Researcher: The target is a gammaproteobacterial protein with a ribbon-helix-helix domain, predicted to bind DNA. The site spans its N-terminal loop and several helices, and the binder is a 69-residue, three-helix miniprotein.

Target: MCNIYVSTDPSLYECQTRSVRIQGVVTSVRLENEFWSILEEIAAGEGYGVPQFINQVYEEVILRRGEVNNLASLLRVICTVFLANGRESAAPAQLIALAPNRAVSGVRRSA

Starting binder: MKEFLKELIRMLKSPDPEEQYEGMMRFVVFKREHPGMNFSEEEEELLRELSELAIETAANADKYLAANQ

Predicted complex (target, then binder):
Amino acid sequence: MCNIYVSTDPSLYECQTRSVRIQGVVTSVRLENEFWSILEEIAAGEGYGVPQFINQVYEEVILRRGEVNNLASLLRVICTVFLANGRESAAPAQLIALAPNRAVSGVRRSA
Amino acid sequence: MKEFLKELIRMLKSPDPEEQYEGMMRFVVFKREHPGMNFSEEEEELLRELSELAIETAANADKYLAANQ
């Protein structure tokens, strides 16, 4: 029953690590292949490459919180918000504003 | 359709983190594969709840995946 609406392809759950330069530092980001595909869709809709889009999201969260505690988690949230909002907004500031505060704020501050 | 959406909500409310993660991934794949699908008013209400749960699970997915470091 459930499979009539969604693919069961296990490769969608597999992760890929990509290097992204953020503020001059090469950062490794590990995300599921499905989330990489969503990031490509969002970035293309804004006329960006994926690294440019990731930097925009990073800068926006830094502006709002002063830090990014877990970039991979932040990117998963952004992708999920984008899809939940029906693809109506791809701008990082709007996507971050639509996310629940605790999902973006990085409430995990343990050293 | 309603049964499908309700099952995803059940999965995301499960105390089992593996089931929560799977529910989040199925939601993401579903939305990605059906960008133009129309929903009834009742289905839209289920989708709003599902979206909130899925976003929260997405924020916490790394603790489920920590063994892959």

Modeller: All structures and substitution effects here are computed, not measured. Each step alters the incumbent, the best binder so far, and is compared with it.

Researcher: The first step is F30H, I55E and A59L. Binder Phe30 rests on target Tyr5, Ile55 on Thr80, Val81 and Pro100, and Ala59 on Ala103, with a backbone bond to Ser73. Is the variant predicted to be less sticky?

Modeller: Yes, less sticky. His30 loses target Tyr5, as do binder Met1 and Phe4, while Leu59 adds target Val77 and Arg102. Glu55 keeps the same neighbours, but its charge may suit that largely nonpolar patch poorly.

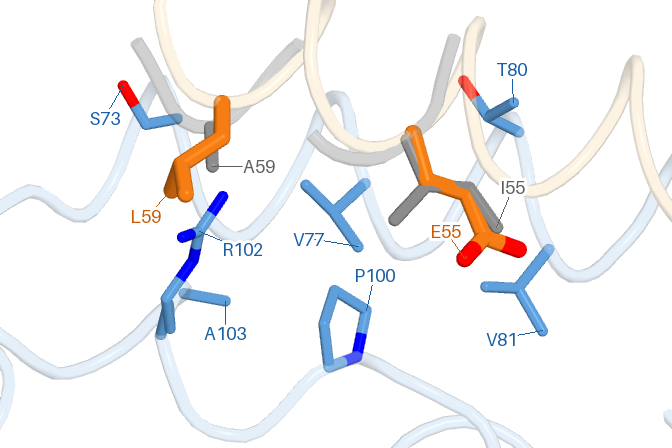
I55E and A59L near target Ser73, Val77, Thr80, Val81 and Ala103, with old side chains gray, new ones orange and target residues blue. Dashes in these pictures mark polar contacts in a single prediction; the discussion ignores those that don't recur across predictions.

Researcher: Next come M1Q, F4I and E33L. Binder Met1 and Phe4 touch target Tyr5, Phe4 also meets Val6, and Glu33 hydrogen-bonds to the target's Ser7 backbone. Should binding hold, rise or fall?

Modeller: It is predicted to hold, and the incumbent stays. Gln1 and Leu33 disengage, and binder Ile4 meets the target's own Ile4 instead. This loop apparently tolerates some lost contacts.

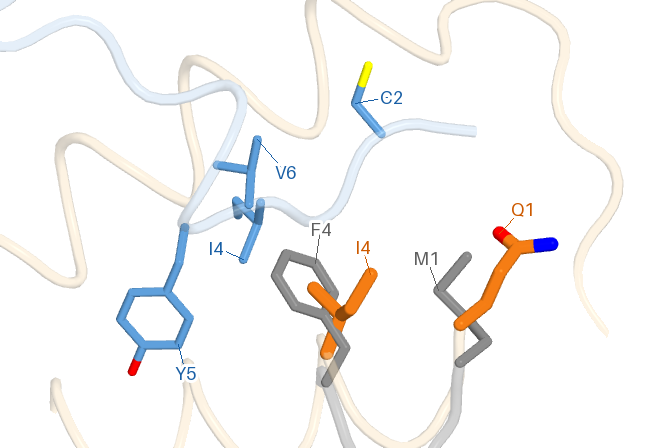
F4I and M1Q beside target Cys2, Ile4, Tyr5 and Val6.

Researcher: Are F30A, I55F and N60I harmful or helpful? Binder Phe30 lies against target Tyr5, Ile55 covers the Val81 patch, and Asn60 has no regular partner.

Modeller: Harmful, in the prediction. Ala30, Met1 and Phe4 all lose target Tyr5, Phe55 adds target Ala84, and Ile60 stays free. The loosened loop or the bulky ring at 55 could be responsible.

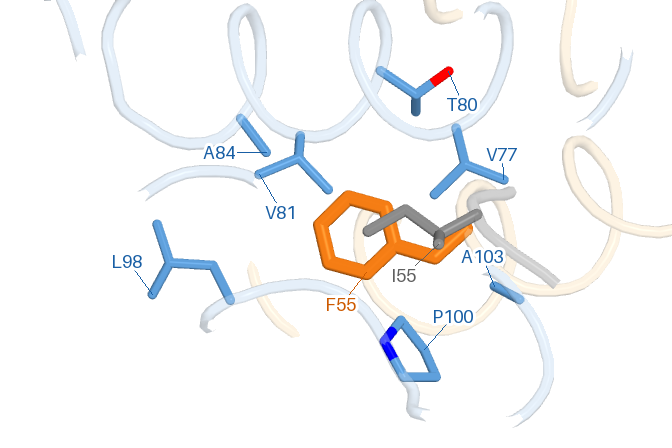
I55F among target Thr80, Val81, Ala84 and Pro100.

Researcher: With F4L and A58R, does modelled stickiness drop? Binder Phe4 contacts target Tyr5 and Val6, and Ala58 sits against Arg76 and Val77.

Modeller: It drops. Leu4 loses contact, Arg58 brings positive charge beside target Arg76, and the binder shifts. Crowding and repulsion are plausible causes, though F4L may contribute.

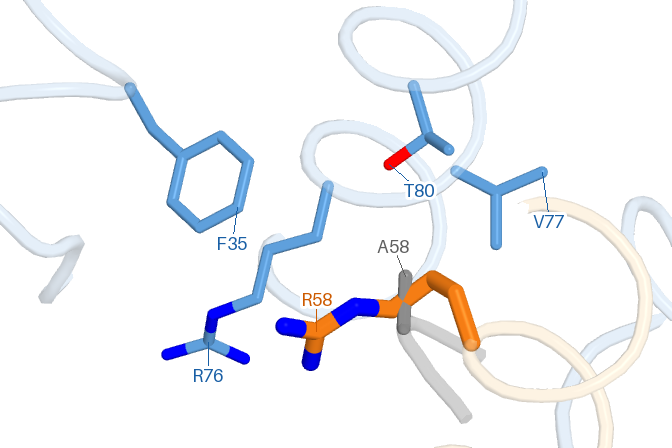
A58R beside target Phe35, Arg76, Val77 and Thr80.

Researcher: Consider P17L, F30L and D62G. Binder Pro17 is unengaged, Phe30 touches target Tyr5, and Asp62 bonds to target Asn70 and Ser73 and forms a salt bridge with Arg76. Is binding kept, gained or lost?

Modeller: The prediction is that it is kept, without displacing the incumbent. Neither leucine engages, and Gly62 only grazes target Ser73 and Arg76. Those polar bonds may add little, since water competes for such groups. Phe30's ring also seems dispensable here.

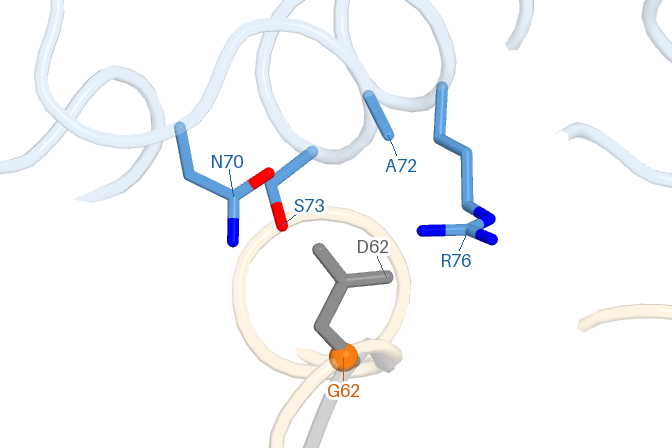
D62G near target Asn70, Ser73 and Arg76.

Researcher: Do M11L and E22D help or harm? Binder Met11 has no target partner, and Glu22 just brushes target Tyr13.

Modeller: Neither; they are computed to be roughly neutral and are not kept. Leu11 remains unengaged. Asp22 hydrogen-bonds to target Tyr13, perhaps offsetting the binder's lost contacts from Met1 to Tyr5 and Val29 to Val6.

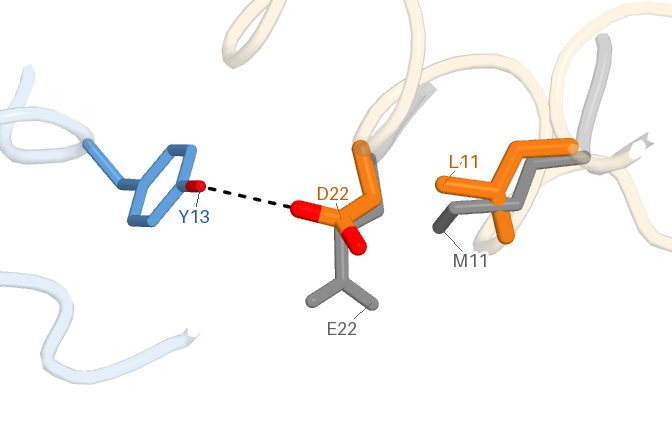
E22D and M11L, shown with target Tyr13.

Researcher: Now E22D comes with E33R. Binder Glu22 skims target Tyr13, and Glu33 bonds to the target's Ser7 backbone. Is the modelled binder less sticky?

Modeller: No, about equally sticky, so the incumbent stands. Asp22 again bonds to target Tyr13, while Arg33 gives up Ser7 and only grazes Val6. The gain and loss may cancel.

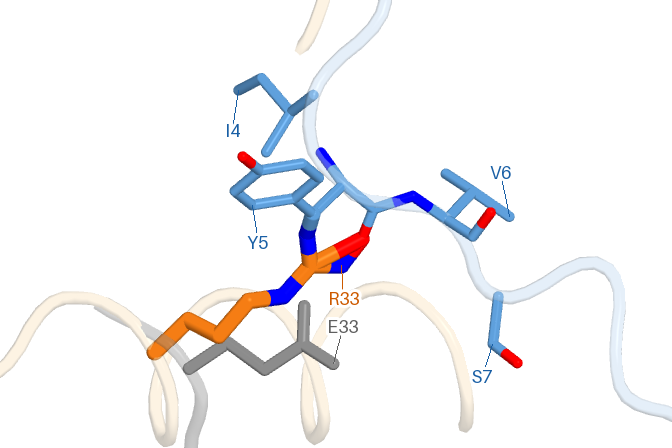
E33R beside target Ile4, Tyr5, Val6 and Ser7.

Researcher: Take V29T, K31A and A58E. Binder Val29 touches target Val6, Leu12 and Glu34, Lys31 touches Leu83, and Ala58 meets Arg76 and Val77. Is binding expected to hold, rise or fall?

Modeller: It is expected to fall. The more polar Thr29 retains only target Leu12, and Ala31 still touches Leu83. Glu58 pairs with target Arg76 but loses Val77, and the binder shifts. Both charges at 58 accompany a shift, suggesting that size matters there, although neither is tested alone.

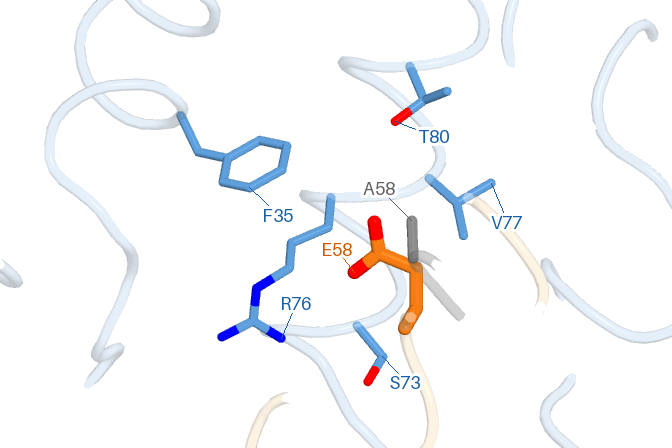
A58E near target Ser73, Arg76, Val77 and Thr80.

Researcher: Are E18K and R32H harmful or helpful? Binder Glu18 is unengaged. Arg32 touches target Ser37 and forms salt bridges with Glu34 and Glu41, while lying near the target's Arg87.

Modeller: Helpful, by prediction, and this becomes the incumbent. His32 hydrogen-bonds to both target glutamates, keeps Ser37, adds Ile38 and Leu83, and makes a backbone bond to Arg87. A compact, mostly neutral ring plausibly keeps the polar partners while easing repulsion. Lys18 makes no lasting contact, but its share cannot be separated.

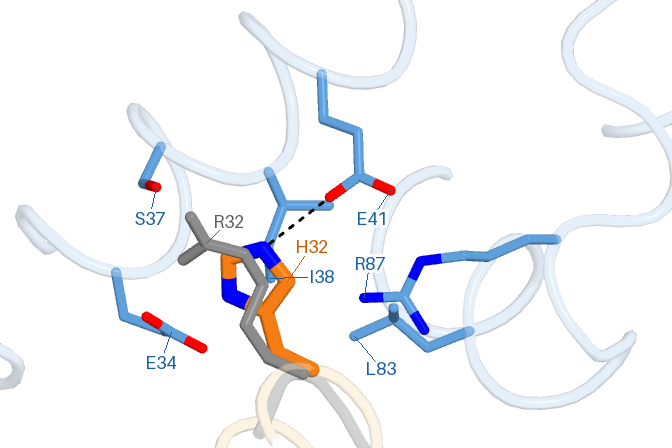
R32H among target Glu34, Ser37, Ile38, Glu41, Leu83 and Arg87.

Researcher: On that background, do E33R, T57A and N60I reduce predicted stickiness? Binder Glu33 holds target Ser7, while Thr57 and Asn60 have no partners.

Modeller: No, it is about the same, and the incumbent remains. Arg33 trades target Ser7 for a salt bridge with Glu34, possibly an even exchange here. Ala57 and Ile60 stay unengaged.

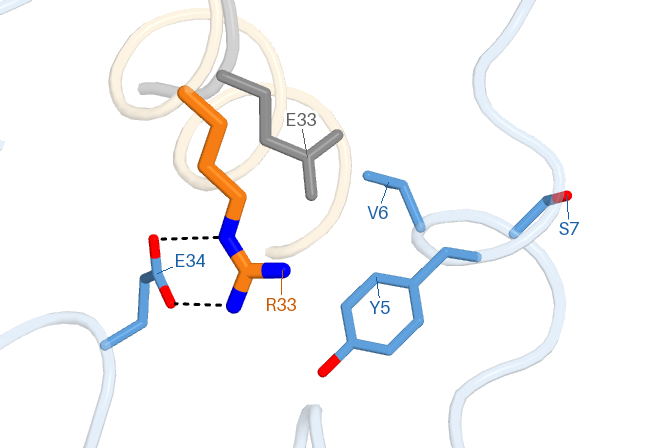
E33R with target Tyr5, Val6, Ser7 and Glu34.

Researcher: What about M1I and E33Y? Binder Met1 leans on target Tyr5 and bonds to it through the backbone, and Glu33 bonds to target Ser7. Is binding kept, gained or lost?

Modeller: Some predicted binding is lost. Ile1 disengages, Tyr33 only skims target Leu12 and Glu34, and binder Val29 and Phe30 lose the loop. Similar losses are tolerated with M1Q, F4I and E33L, so contacts alone do not explain this.

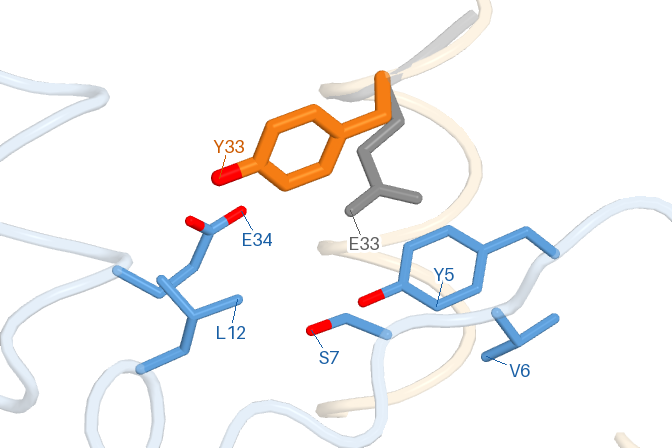
E33Y near target Val6, Ser7, Leu12 and Glu34.

Researcher: Do M11L, V29I and K31M harm or help? Binder Met11 is unengaged, Val29 meets target Val6, Leu12 and Glu34, and Lys31 touches target Leu83, with a backbone bond to Arg87.

Modeller: They help in the model, and all three enter the incumbent. Ile29 keeps its neighbours and adds target Tyr13, Met31 preserves the lysine's contacts, and Leu11 has none. Binder Tyr21 and His34 also gain target Tyr13 and Tyr5, respectively. Isoleucine may fill its space better, and methionine removes a positive charge near Arg87, but neither is isolated.

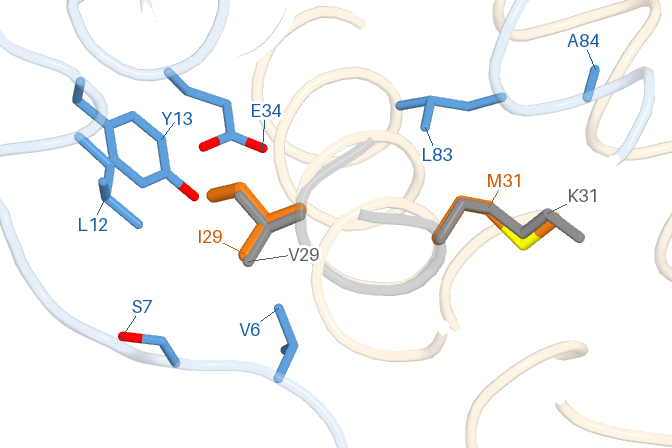
V29I and K31M with target Val6, Leu12, Tyr13, Glu34 and Leu83.

Researcher: Next are R26L, M31G and E33S. Binder Arg26 grazes target Val6 and Tyr13, Met31 contacts Leu83 and Arg87, and Glu33 holds Ser7. Does the computed stickiness decline?

Modeller: Yes. Leu26 finds target Tyr5, but Ser33 disengages, and Gly31 keeps only the backbone bond to target Arg87. Glycine offers no side chain to Leu83 and tends to destabilize helices, which may contribute.

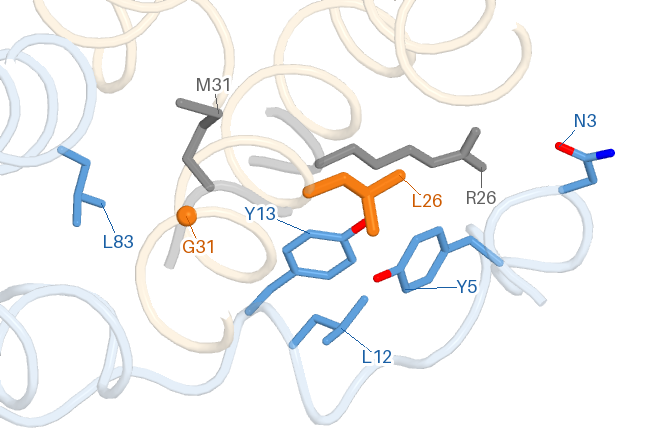
M31G and R26L with target Asn3, Tyr5, Leu12, Tyr13 and Leu83.

Researcher: With E19D and E33R, should binding hold, rise or fall? Binder Glu19 has no partner, and Glu33 bonds to target Ser7.

Modeller: It is predicted to fall. Asp19 stays free and Arg33 pairs with target Glu34. Binder Met1 and Phe4 lose loop contacts, and Glu22 loses the hydrogen bond to target Tyr13 that it makes in this incumbent. E33R appears in neutral steps too, so the background or E19D may matter.

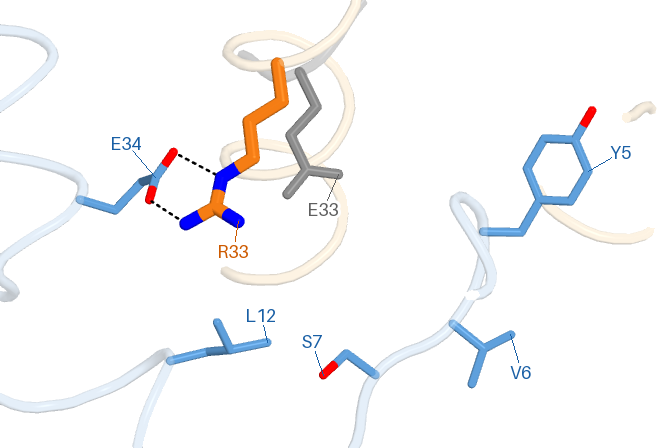
E33R near target Tyr5, Val6, Ser7, Leu12 and Glu34.

Researcher: Are M1F and A59V harmful or helpful? Binder Met1 contacts target Tyr5 and Ala59 touches Ala103, and their backbones bond to target Tyr5 and Ser73, respectively.

Modeller: Very harmful, by prediction. Phe1 still touches target Tyr5 and Val59 touches Ala103, but both backbone bonds disappear, along with contacts from binder Tyr21, Phe30 and His34. Leucine at 59 also belongs to a losing step, so that spot may favor a small residue, though M1F could share the cost.

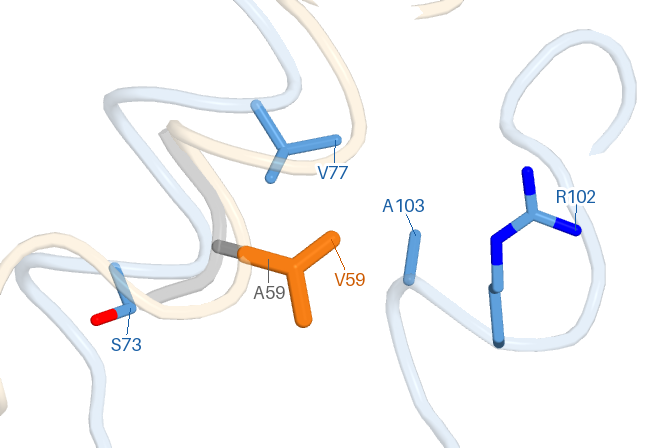
A59V beside target Ser73, Val77, Arg102 and Ala103.

Researcher: Consider E22D, E33R and R48K. Binder Glu22 touches and hydrogen-bonds to target Tyr13, Glu33 holds Ser7, and Arg48 is unengaged. Is the variant modelled as less sticky?

Modeller: Yes. Asp22 touches target Tyr13 without the bond, Arg33 again turns to target Glu34, and Lys48 stays free. Binder Met1 and Phe4 lose target Tyr5. Shortening residue 22 may cost something now that the glutamate already makes that bond.

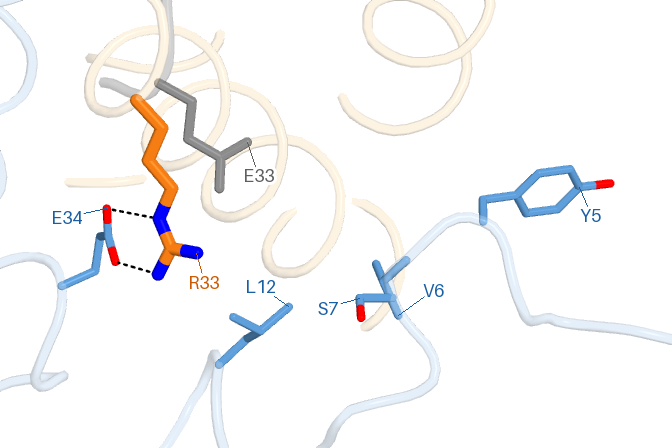
E33R alongside target Tyr5, Val6, Ser7, Leu12 and Glu34.

Researcher: Which design is best overall?

Modeller: The incumbent carrying M11L, E18K, V29I, K31M and R32H. It is predicted to bind far better than the start, with a confidently modelled interface.

Final binder: MKEFLKELIRLLKSPDPKEQYEGMMRFVIFMHEHPGMNFSEEEEELLRELSELAIETAANADKYLAANQ

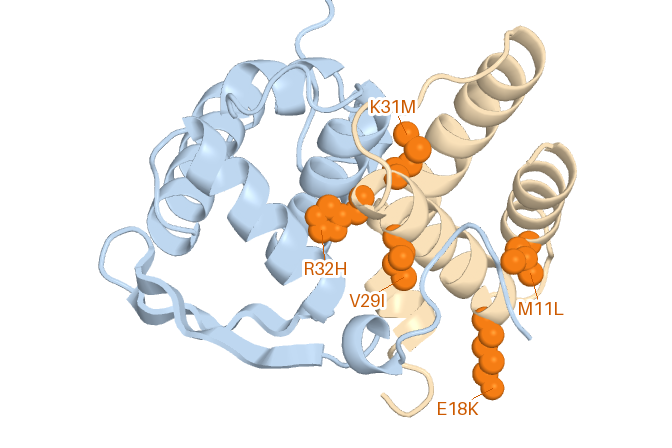
The whole final complex, with the target pale blue, the binder pale orange and side chains that differ from the start as orange spheres.

Researcher: What does this target want from a binder?

Modeller: The predictions favor a largely nonpolar face on the second helix. Binder Met24, Met25 and Val28 cover target Phe35, Ile29 meets Val6, Leu12 and Tyr13, and Met31 lies on Leu83. Histidine at 32 appears to suit the spot between target Glu34, Glu41 and Arg87, and binder Tyr21 and Glu22 bond to target Glu32 and Tyr13.

On the third helix, they favor isoleucine at 55 against target Thr80, Val81 and Pro100, and small alanines at 58 and 59. Binder Asp62's polar bonds seem less important. Met1, Phe4, Phe30 and Glu33 hold the target's N-terminal loop; replacing them is sometimes tolerated but never part of a gain.

They disfavor bulk at 58 and 59, charge or a ring at 55, threonine at 29 and glycine at 31. Since substitutions come in groups, each of these preferences remains an inference.